The starting design is a 75-residue helical minibinder against gluconokinase from Sphingomonadaceae.

Target sequence: MSGKIAGHSVAPLAIVVMGVSGSGKSTLGAALAARLDCPFLEGDGFHSAANVAKMREGIALTDADRWPWLDHLGAAMGQAVRQGGVVVAACSALKRAYRERLATATAEPIAFALLDAPLAELARRMGNRPGHYMPPSLLDSQLDTLERPGADEPALTLDSTQGQDRLADAILAWIAQRLAA

Starting design: MSSSSYTKEAIEELAEEVERDYEEEGDDKAYAILLALIRFLASGKEGLSEAYNRRRFKLLRAMYEAIRRERRERQ

This is the structural model for those sequences.
Amino acid sequence: MSGKIAGHSVAPLAIVVMGVSGSGKSTLGAALAARLDCPFLEGDGFHSAANVAKMREGIALTDADRWPWLDHLGAAMGQAVRQGGVVVAACSALKRAYRERLATATAEPIAFALLDAPLAELARRMGNRPGHYMPPSLLDSQLDTLERPGADEPALTLDSTQGQDRLADAILAWIAQRLAA
Amino acid sequence: MSSSSYTKEAIEELAEEVERDYEEEGDDKAYAILLALIRFLASGKEGLSEAYNRRRFKLLRAMYEAIRRERRERQ
Repeated sequence: MSGKIAGHSVAPLAIVVMGVSGSGKSTLGAALAARLDCPFLEGDGFHSAANVAKMREGIALTDADRWPWLDHLGAAMGQAVRQGGVVVAACSALKRAYRERLATATAEPIAFALLDAPLAELARRMGNRPGHYMPPSLLDSQLDTLERPGADEPALTLDSTQGQDRLADAILAWIAQRLAA
Repeated sequence: MSSSSYTKEAIEELAEEVERDYEEEGDDKAYAILLALIRFLASGKEGLSEAYNRRRFKLLRAMYEAIRRERRERQ
């Protein structure tokens, strides 16, 4: 029994729970961070005031709107990993280019977990959440933007209709298995 | 809650648990790698802060528990 970590087998240390609004990414991310006793970073908190205003009005963000946001979030994730070993963040991260930008800015090992749900389920969830209203136009815009991670990305896709504990376990098991690959 | 979080004894006990499961499962690469990481953490050779090492221990324990639950669900 002599298995040692090779240079090709590095544990992801920054974990991003991704998906559209209503997918449950912030709730799951916070629960996972609590389980790991590590920081949780709410990605929406790193947006400029201008971006926040656009989102409240149902106006879709452009890529140019997103670059400073992803850089700020990534820098914070990287700092948290260097200081404390592990971080969890919630971030929509809907395009491959956004995920690549975030990974570059983080500059530490990173993994993404997509909470995926069918449109009907997302619409049902949004209609059932008083006080957490999301305009239908924003949901449609986010779904139109979503580029699901490819097989070449460090990403896992999860069925967001499963229970929170089961989703957290799936993420952790997948991370452990990637160490072996 | 955190009574077992990062003492050398607690880390070594986790390594023994993982080793038992590794021997029982054979060729399980995830257990093999978790065991190696836990033993490296027990060695103290990383030179990292106590807070960093505590969180790494918690991550390794959480990953082990998740894999163990997954294996039990397959059986």

The binder's third helix makes most of the contacts. Its Leu59, Ala62, Met63, Ala66 and Ile67 cover a largely hydrophobic patch formed by target Leu36 and the target's last helix. On either side, binder Arg54 and Lys58 form salt bridges with target Asp37, and binder Arg69 with target Asp169. The binder's second helix reaches target Leu179 and Ala180.

All structures and outcomes here are computed rather than measured, and real binding may differ. Mutations always refer to the binder, and each variant is compared with the working design, the best so far.

## Variant 1

Binder Ala30 grazes target Ala176 and Ala180, while binder Ala62 rests on target Leu172. What do p.Ala30Trp and p.Ala62Val do?

Result: Predicted affinity decreases, and neither is kept. The valine adds target Leu36, but the tryptophan finds no steady partner. The binder shifts and loses its Lys58 salt bridge, perhaps to accommodate the added bulk.

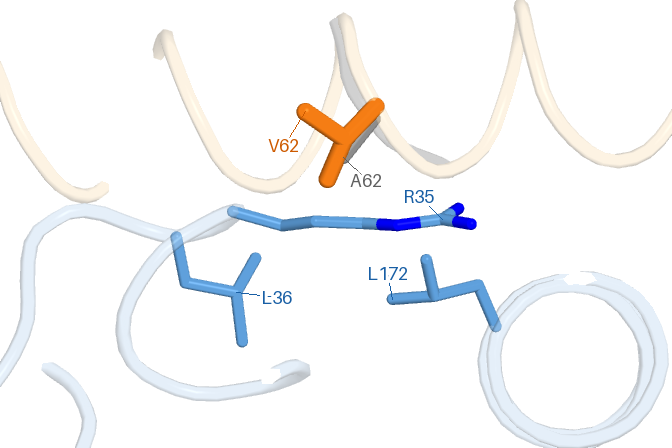
The p.Ala62Val site, with the old side chain gray, the new one orange, and target Arg35, Leu36 and Leu172 blue. The close-ups each come from a single predicted structure, whose polar contacts are dashed; only those that persist from model to model count as bonds in the text.

## Variant 2

Binder Arg55 hydrogen-bonds to the backbone of target Asp37 and lies against target Cys38 and Gly84. How does p.Arg55His fare?

Result: Predicted binding is much weaker, so arginine stays. The binder cannot be placed reliably. A short, rigid ring may be unable to reach the same backbone.

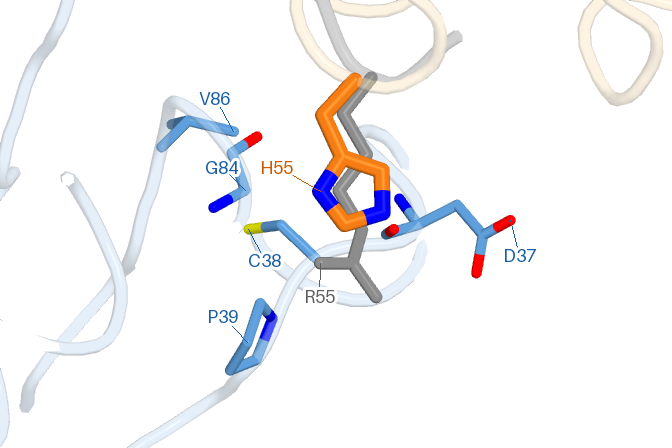
The p.Arg55His site beside target Asp37, Cys38 and Gly84.

## Variant 3

Binder Met63 touches target Ile175, Ala176 and Leu179; binder Ile67 touches target Ala173, Ala176 and Gln177. What follows from p.Met63Tyr with p.Ile67Thr?

Result: This variant is predicted to bind far worse and is dropped. Its placement is uncertain. Tyrosine might crowd the hydrophobic patch, or polar threonine might cover it poorly.

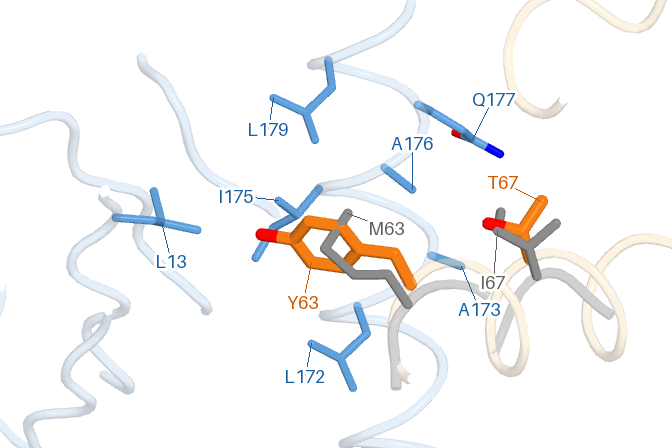
Mutations p.Met63Tyr and p.Ile67Thr near target Ala173, Ile175 and Ala176.

## Variant 4

Binder Lys29 contacts target Ala180, and binder Arg55 bonds to the target backbone. What happens with p.Lys29Gly and p.Arg55Leu?

Result: Predicted affinity decreases sharply, and both are discarded. No dependable arrangement emerges. Leucine's side chain cannot hydrogen-bond and glycine can loosen a helix, so either could be responsible.

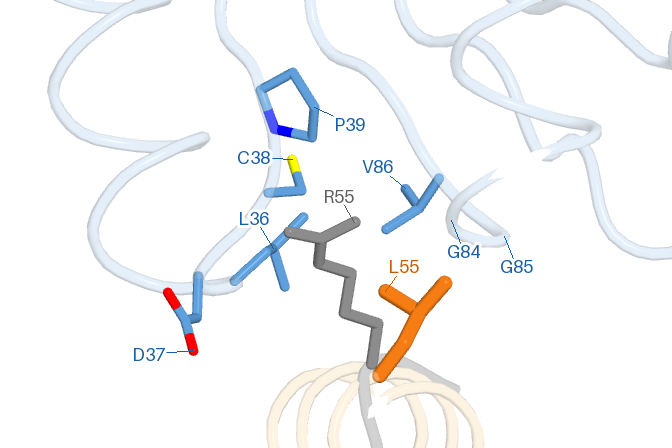
Mutation p.Arg55Leu overlaid on the earlier pose, near target Asp37 and Cys38.

## Variant 5

Binder Ala36 has no lasting contact with the target. What does p.Ala36Glu do?

Result: Predicted affinity increases, making this the working design. The glutamate meets target Ile5, suggesting that its extra length helps the second helix reach the target's N-terminal loop.

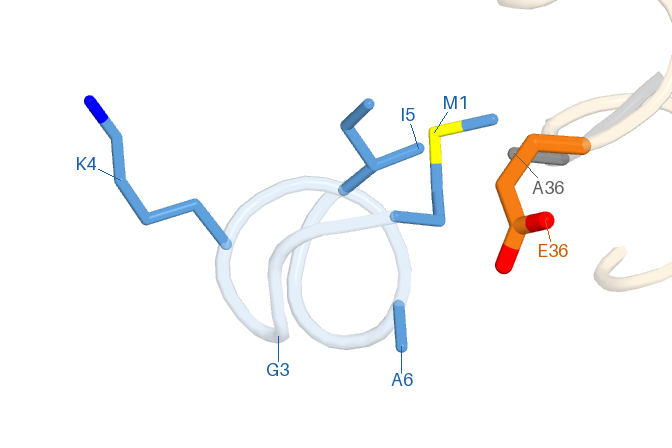
The p.Ala36Glu site beside target Lys4, Ile5 and Ala6.

## Variant 6

Binder Ala30 brushes target Ala180, and binder Arg55 still bonds to the backbone of target Asp37. How do p.Ala30Glu and p.Arg55Gln fare?

Result: Predicted binding is stronger, and both carry forward. The glutamate settles against target Ala176 and Gln177, although the third helix lets go of the latter. Binder Phe40 gains target His8. Glutamine preserves the backbone bond, suggesting that this site needs a flexible hydrogen-bond donor more than a charge. Either mutation could supply the gain.

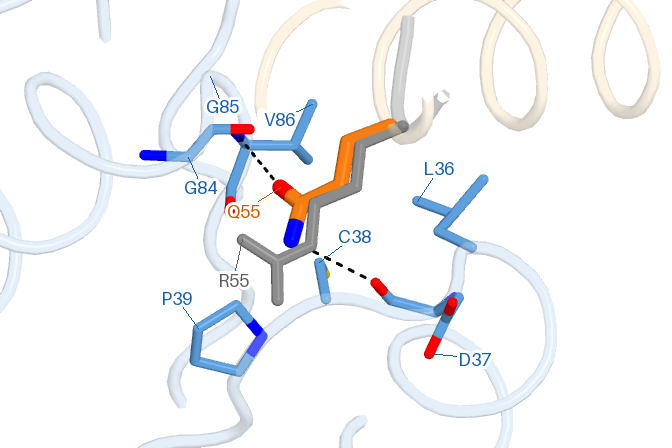
The p.Arg55Gln site beside target Asp37, Cys38 and Gly84.

## Variant 7

Binder Glu46, in a loop, has no steady target partner, and binder Glu70 skims target Ala173 and Gln177. What about p.Glu46Arg with p.Glu70Asp?

Result: The variant is predicted to bind much worse and is set aside. The arginine hydrogen-bonds to target Ser9, the aspartate makes no lasting contact, and binder Met63 loses target Leu179. With other hydrogen bonds also gained, the contacts do not explain the drop.

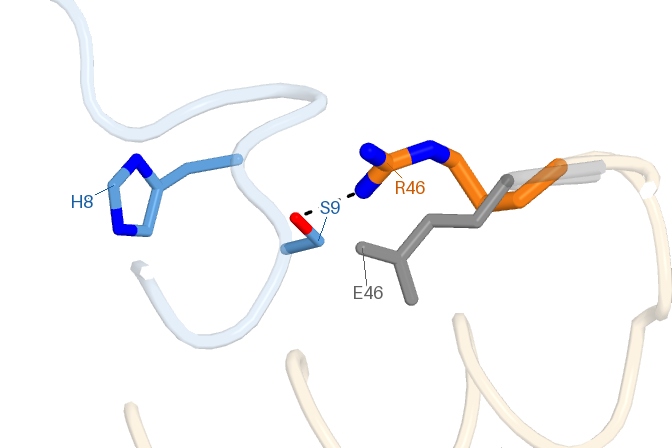
The p.Glu46Arg site beside target His8 and Ser9.

## Variant 8

Binder Gln55 bonds to the backbone of target Asp37, and binder Ala66 sits against target Asp169. What do p.Gln55Trp and p.Ala66Tyr do?

Result: Predicted affinity decreases steeply, and neither is kept. The binder's position is unresolved; one or both sites probably lack room for a large ring.

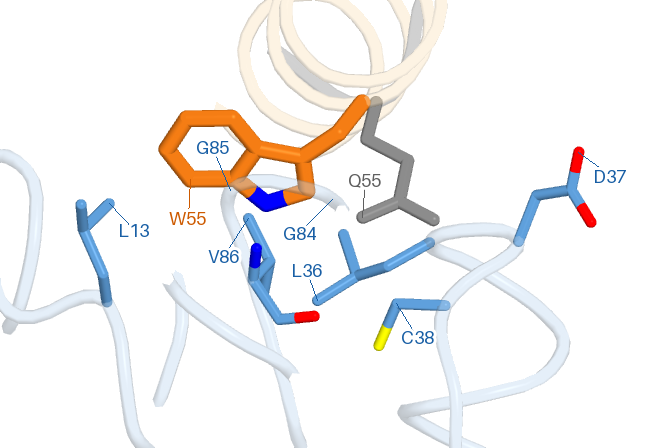
Mutation p.Gln55Trp overlaid on the earlier pose, near target Asp37 and Gly84.

## Variant 9

Binder Glu46 still lacks a target partner, while binder Tyr52 covers target Gly84 and Gly85. How do p.Glu46Leu and p.Tyr52His fare?

Result: Predicted binding is far weaker, so both are dropped. The leucine makes no steady contact, histidine bonds to the backbone of target Arg82 and Gln83, and binder Met63 loses target Leu179. The new bonds may not repay the cost of displacing water, or losing binder Glu46 may matter, as it may in variant 7.

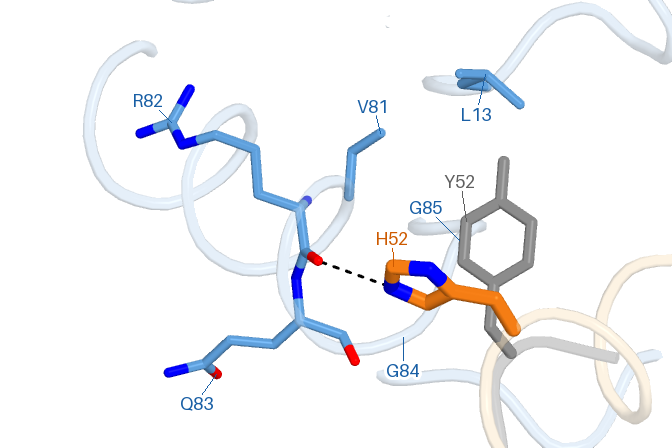
The p.Tyr52His site beside target Arg82, Gln83 and Gly84.

## Variant 10

Binder Tyr52 lies on target Gly84 and Gly85, and binder Ile67 on target Ala173 and Ala176. What follows from p.Tyr52Ile with p.Ile67Val?

Result: This variant is predicted to bind better and becomes the working design. The new isoleucine covers target Gln83 through Gly85, while valine retains only target Ala173. Binder Arg56 gains target Leu13. Smaller nonpolar side chains may seat the helix more snugly, though their contributions cannot be separated.

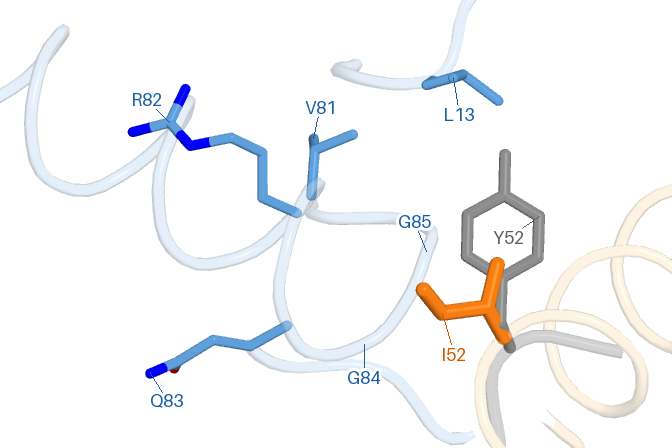
The p.Tyr52Ile site beside target Gln83, Gly84 and Gly85.

## Variant 11

Binder Ser3 makes no steady contact, whereas binder Met63 touches target Leu172, Ile175 and Ala176. What do p.Ser3Pro and p.Met63Ile do?

Result: Predicted affinity is about the same, and neither is adopted. Isoleucine touches the same three residues, apparently an adequate hydrophobic substitute.

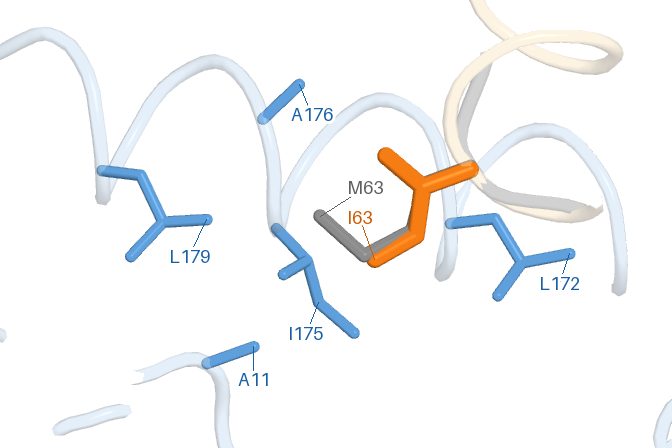
The p.Met63Ile site beside target Leu172, Ile175 and Ala176.

## Variant 12

Binder Ala32 has no consistent target contact. How does p.Ala32Leu fare?

Result: Predicted binding is much weaker, so alanine stays. Leucine reaches target Gln177, Leu179 and Ala180, but the binder shifts, its Glu30 loses its contacts and its Ile33 leaves target Leu179. The new packing seems to displace a better arrangement.

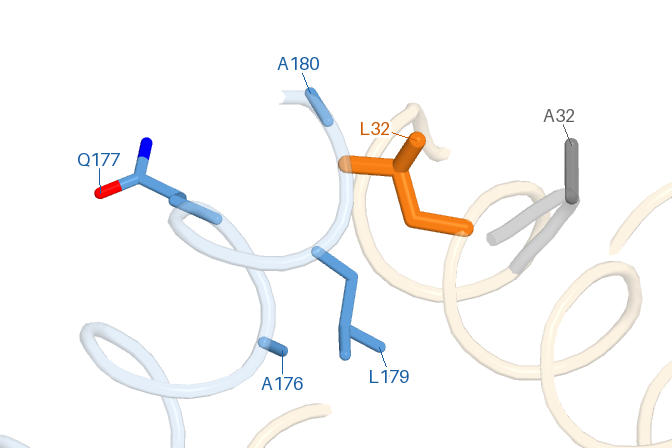
The p.Ala32Leu site beside target Gln177, Leu179 and Ala180.

## Variant 13

Binder Met63 meets target Leu172, Ile175 and Ala176, while binder Tyr64 has no regular partner. What happens with p.Met63Ile and p.Tyr64Phe?

Result: Predicted binding is essentially unchanged, and the working design stands. Isoleucine again keeps methionine's contacts, and phenylalanine stays out of the interface, which probably explains the tolerance.

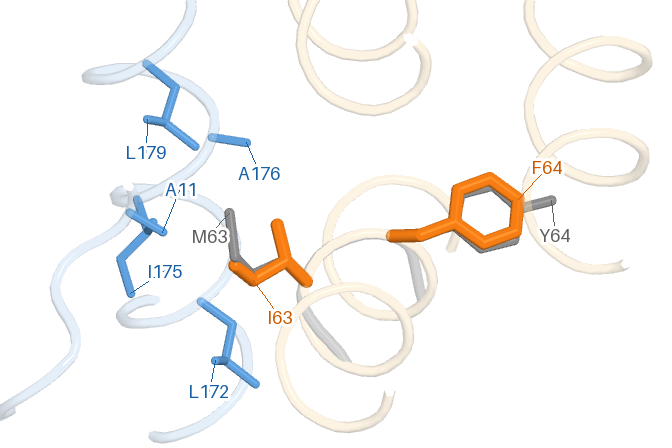
Mutations p.Met63Ile and p.Tyr64Phe with target Leu172, Ile175 and Ala176.

## Variant 14

Binder Lys8, in the first helix, does not engage the target. What does p.Lys8Leu do?

Result: Predicted affinity holds roughly level, and lysine stays. Leucine makes no contact either, so the site is probably too distant to matter.

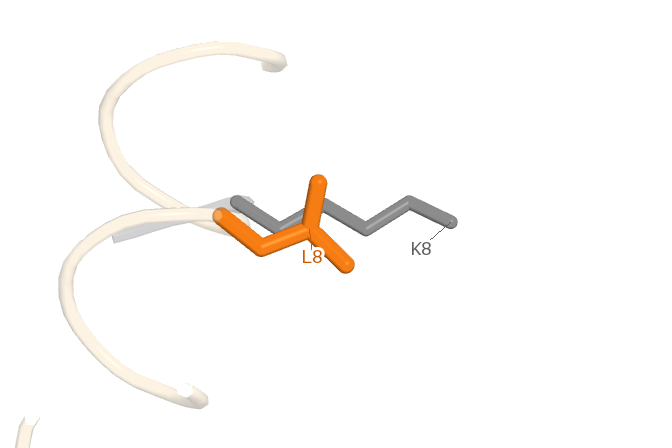
The p.Lys8Leu site, with no target residue near enough to draw.

## Variant 15

Binder Phe40 rests on target Ile5 and His8, and binder Leu59 on target Leu36 and Val86. How do p.Phe40Asn and p.Leu59Ala fare?

Result: The variant is predicted to bind far worse and is discarded. Both replacements only graze the target, the binder shifts, and its Ile52 loses target Gly84 and Gly85. Lost hydrophobic packing at one or both sites is the likely cause.

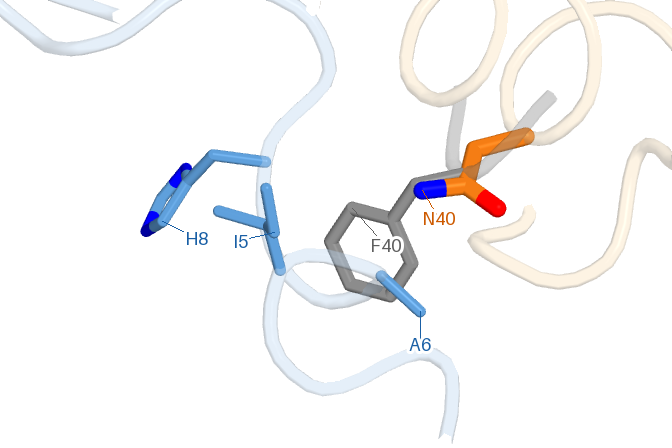
The p.Phe40Asn site beside target Ile5, Ala6 and His8.

## Variant 16

Binder Leu37 touches target Ser9. What follows from p.Leu37Gln?

Result: Predicted binding is similar, and leucine is retained. Glutamine hydrogen-bonds to the backbone of target His8, Ser9 and Val10, but some third-helix contacts with target Leu13, Cys38 and Val86 disappear. Gains and losses may cancel.

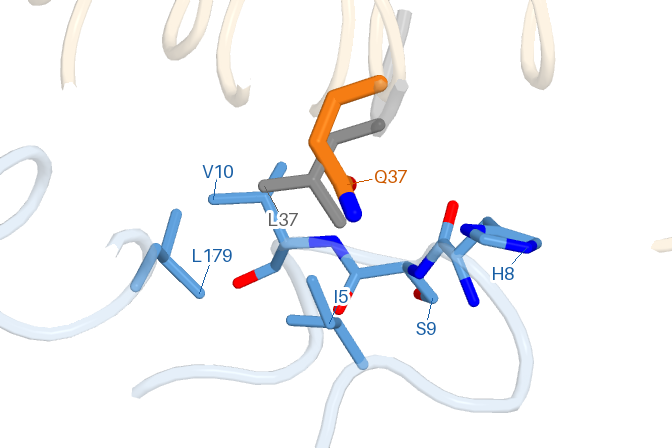
The p.Leu37Gln site beside target His8, Ser9 and Val10.

## Variant 17

Binder Lys58 forms a salt bridge with target Asp37, and binder Ala66 nestles against target Asp169, Leu172 and Ala173. What do p.Lys58His and p.Ala66Phe do?

Result: Predicted affinity decreases greatly, and neither is kept. There is no trustworthy placement to inspect. Mostly uncharged histidine probably forfeits the salt bridge, and phenylalanine may crowd the target helix.

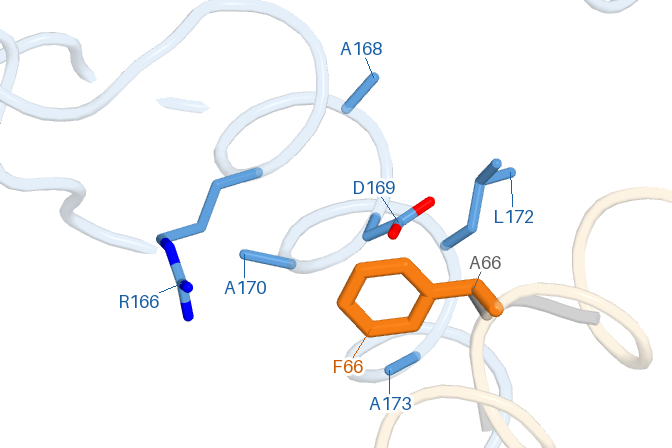
Mutation p.Ala66Phe overlaid on the earlier pose, near target Asp169, Leu172 and Ala173.

## The final design

The best design is variant 10, which carries p.Ala30Glu, p.Ala36Glu, p.Tyr52Ile, p.Arg55Gln and p.Ile67Val. It is predicted to bind far better than the start, with a confidently modelled interface.

Final sequence: MSSSSYTKEAIEELAEEVERDYEEEGDDKEYAILLELIRFLASGKEGLSEAINRQRFKLLRAMYEAVRRERRERQ

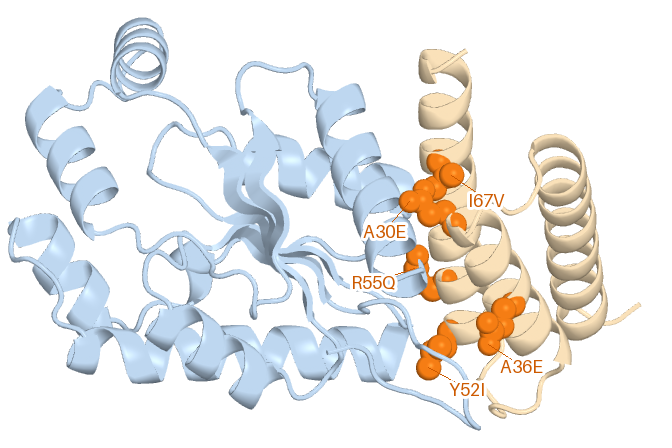
The final complex, with the target pale blue, the binder pale orange and the mutated side chains as orange spheres.

## What this target wants

The predictions favor a nonpolar face on the binder's third helix: leucine at 59 against target Leu36 and Val86, methionine or isoleucine at 63, and compact residues at 62, 66 and 67 along the target's last helix. Binder Lys58, Arg69 and Glu73 border this face with salt bridges to target Asp37, Asp169 and Arg166, respectively.

Near the target's Gly84 and Gly85, the predictions favor binder Ile52 and a flexible hydrogen-bond donor at 55, where the final glutamine bonds to the backbone of target Leu36. On the second helix, binder Glu30 and Ile33 meet the end of the target's last helix, while binder Glu36, Leu37 and Phe40 engage its N-terminal loop.

The clearest things to avoid in the binder are histidine at 55 and leucine at 32. Aromatic rings at 63 or 66, smaller residues at 40 and 59, and replacements for Glu46 also accompany much weaker predicted binding, though only in paired mutations. Added contacts alone do not ensure higher predicted affinity, especially when they move the binder off its existing ones.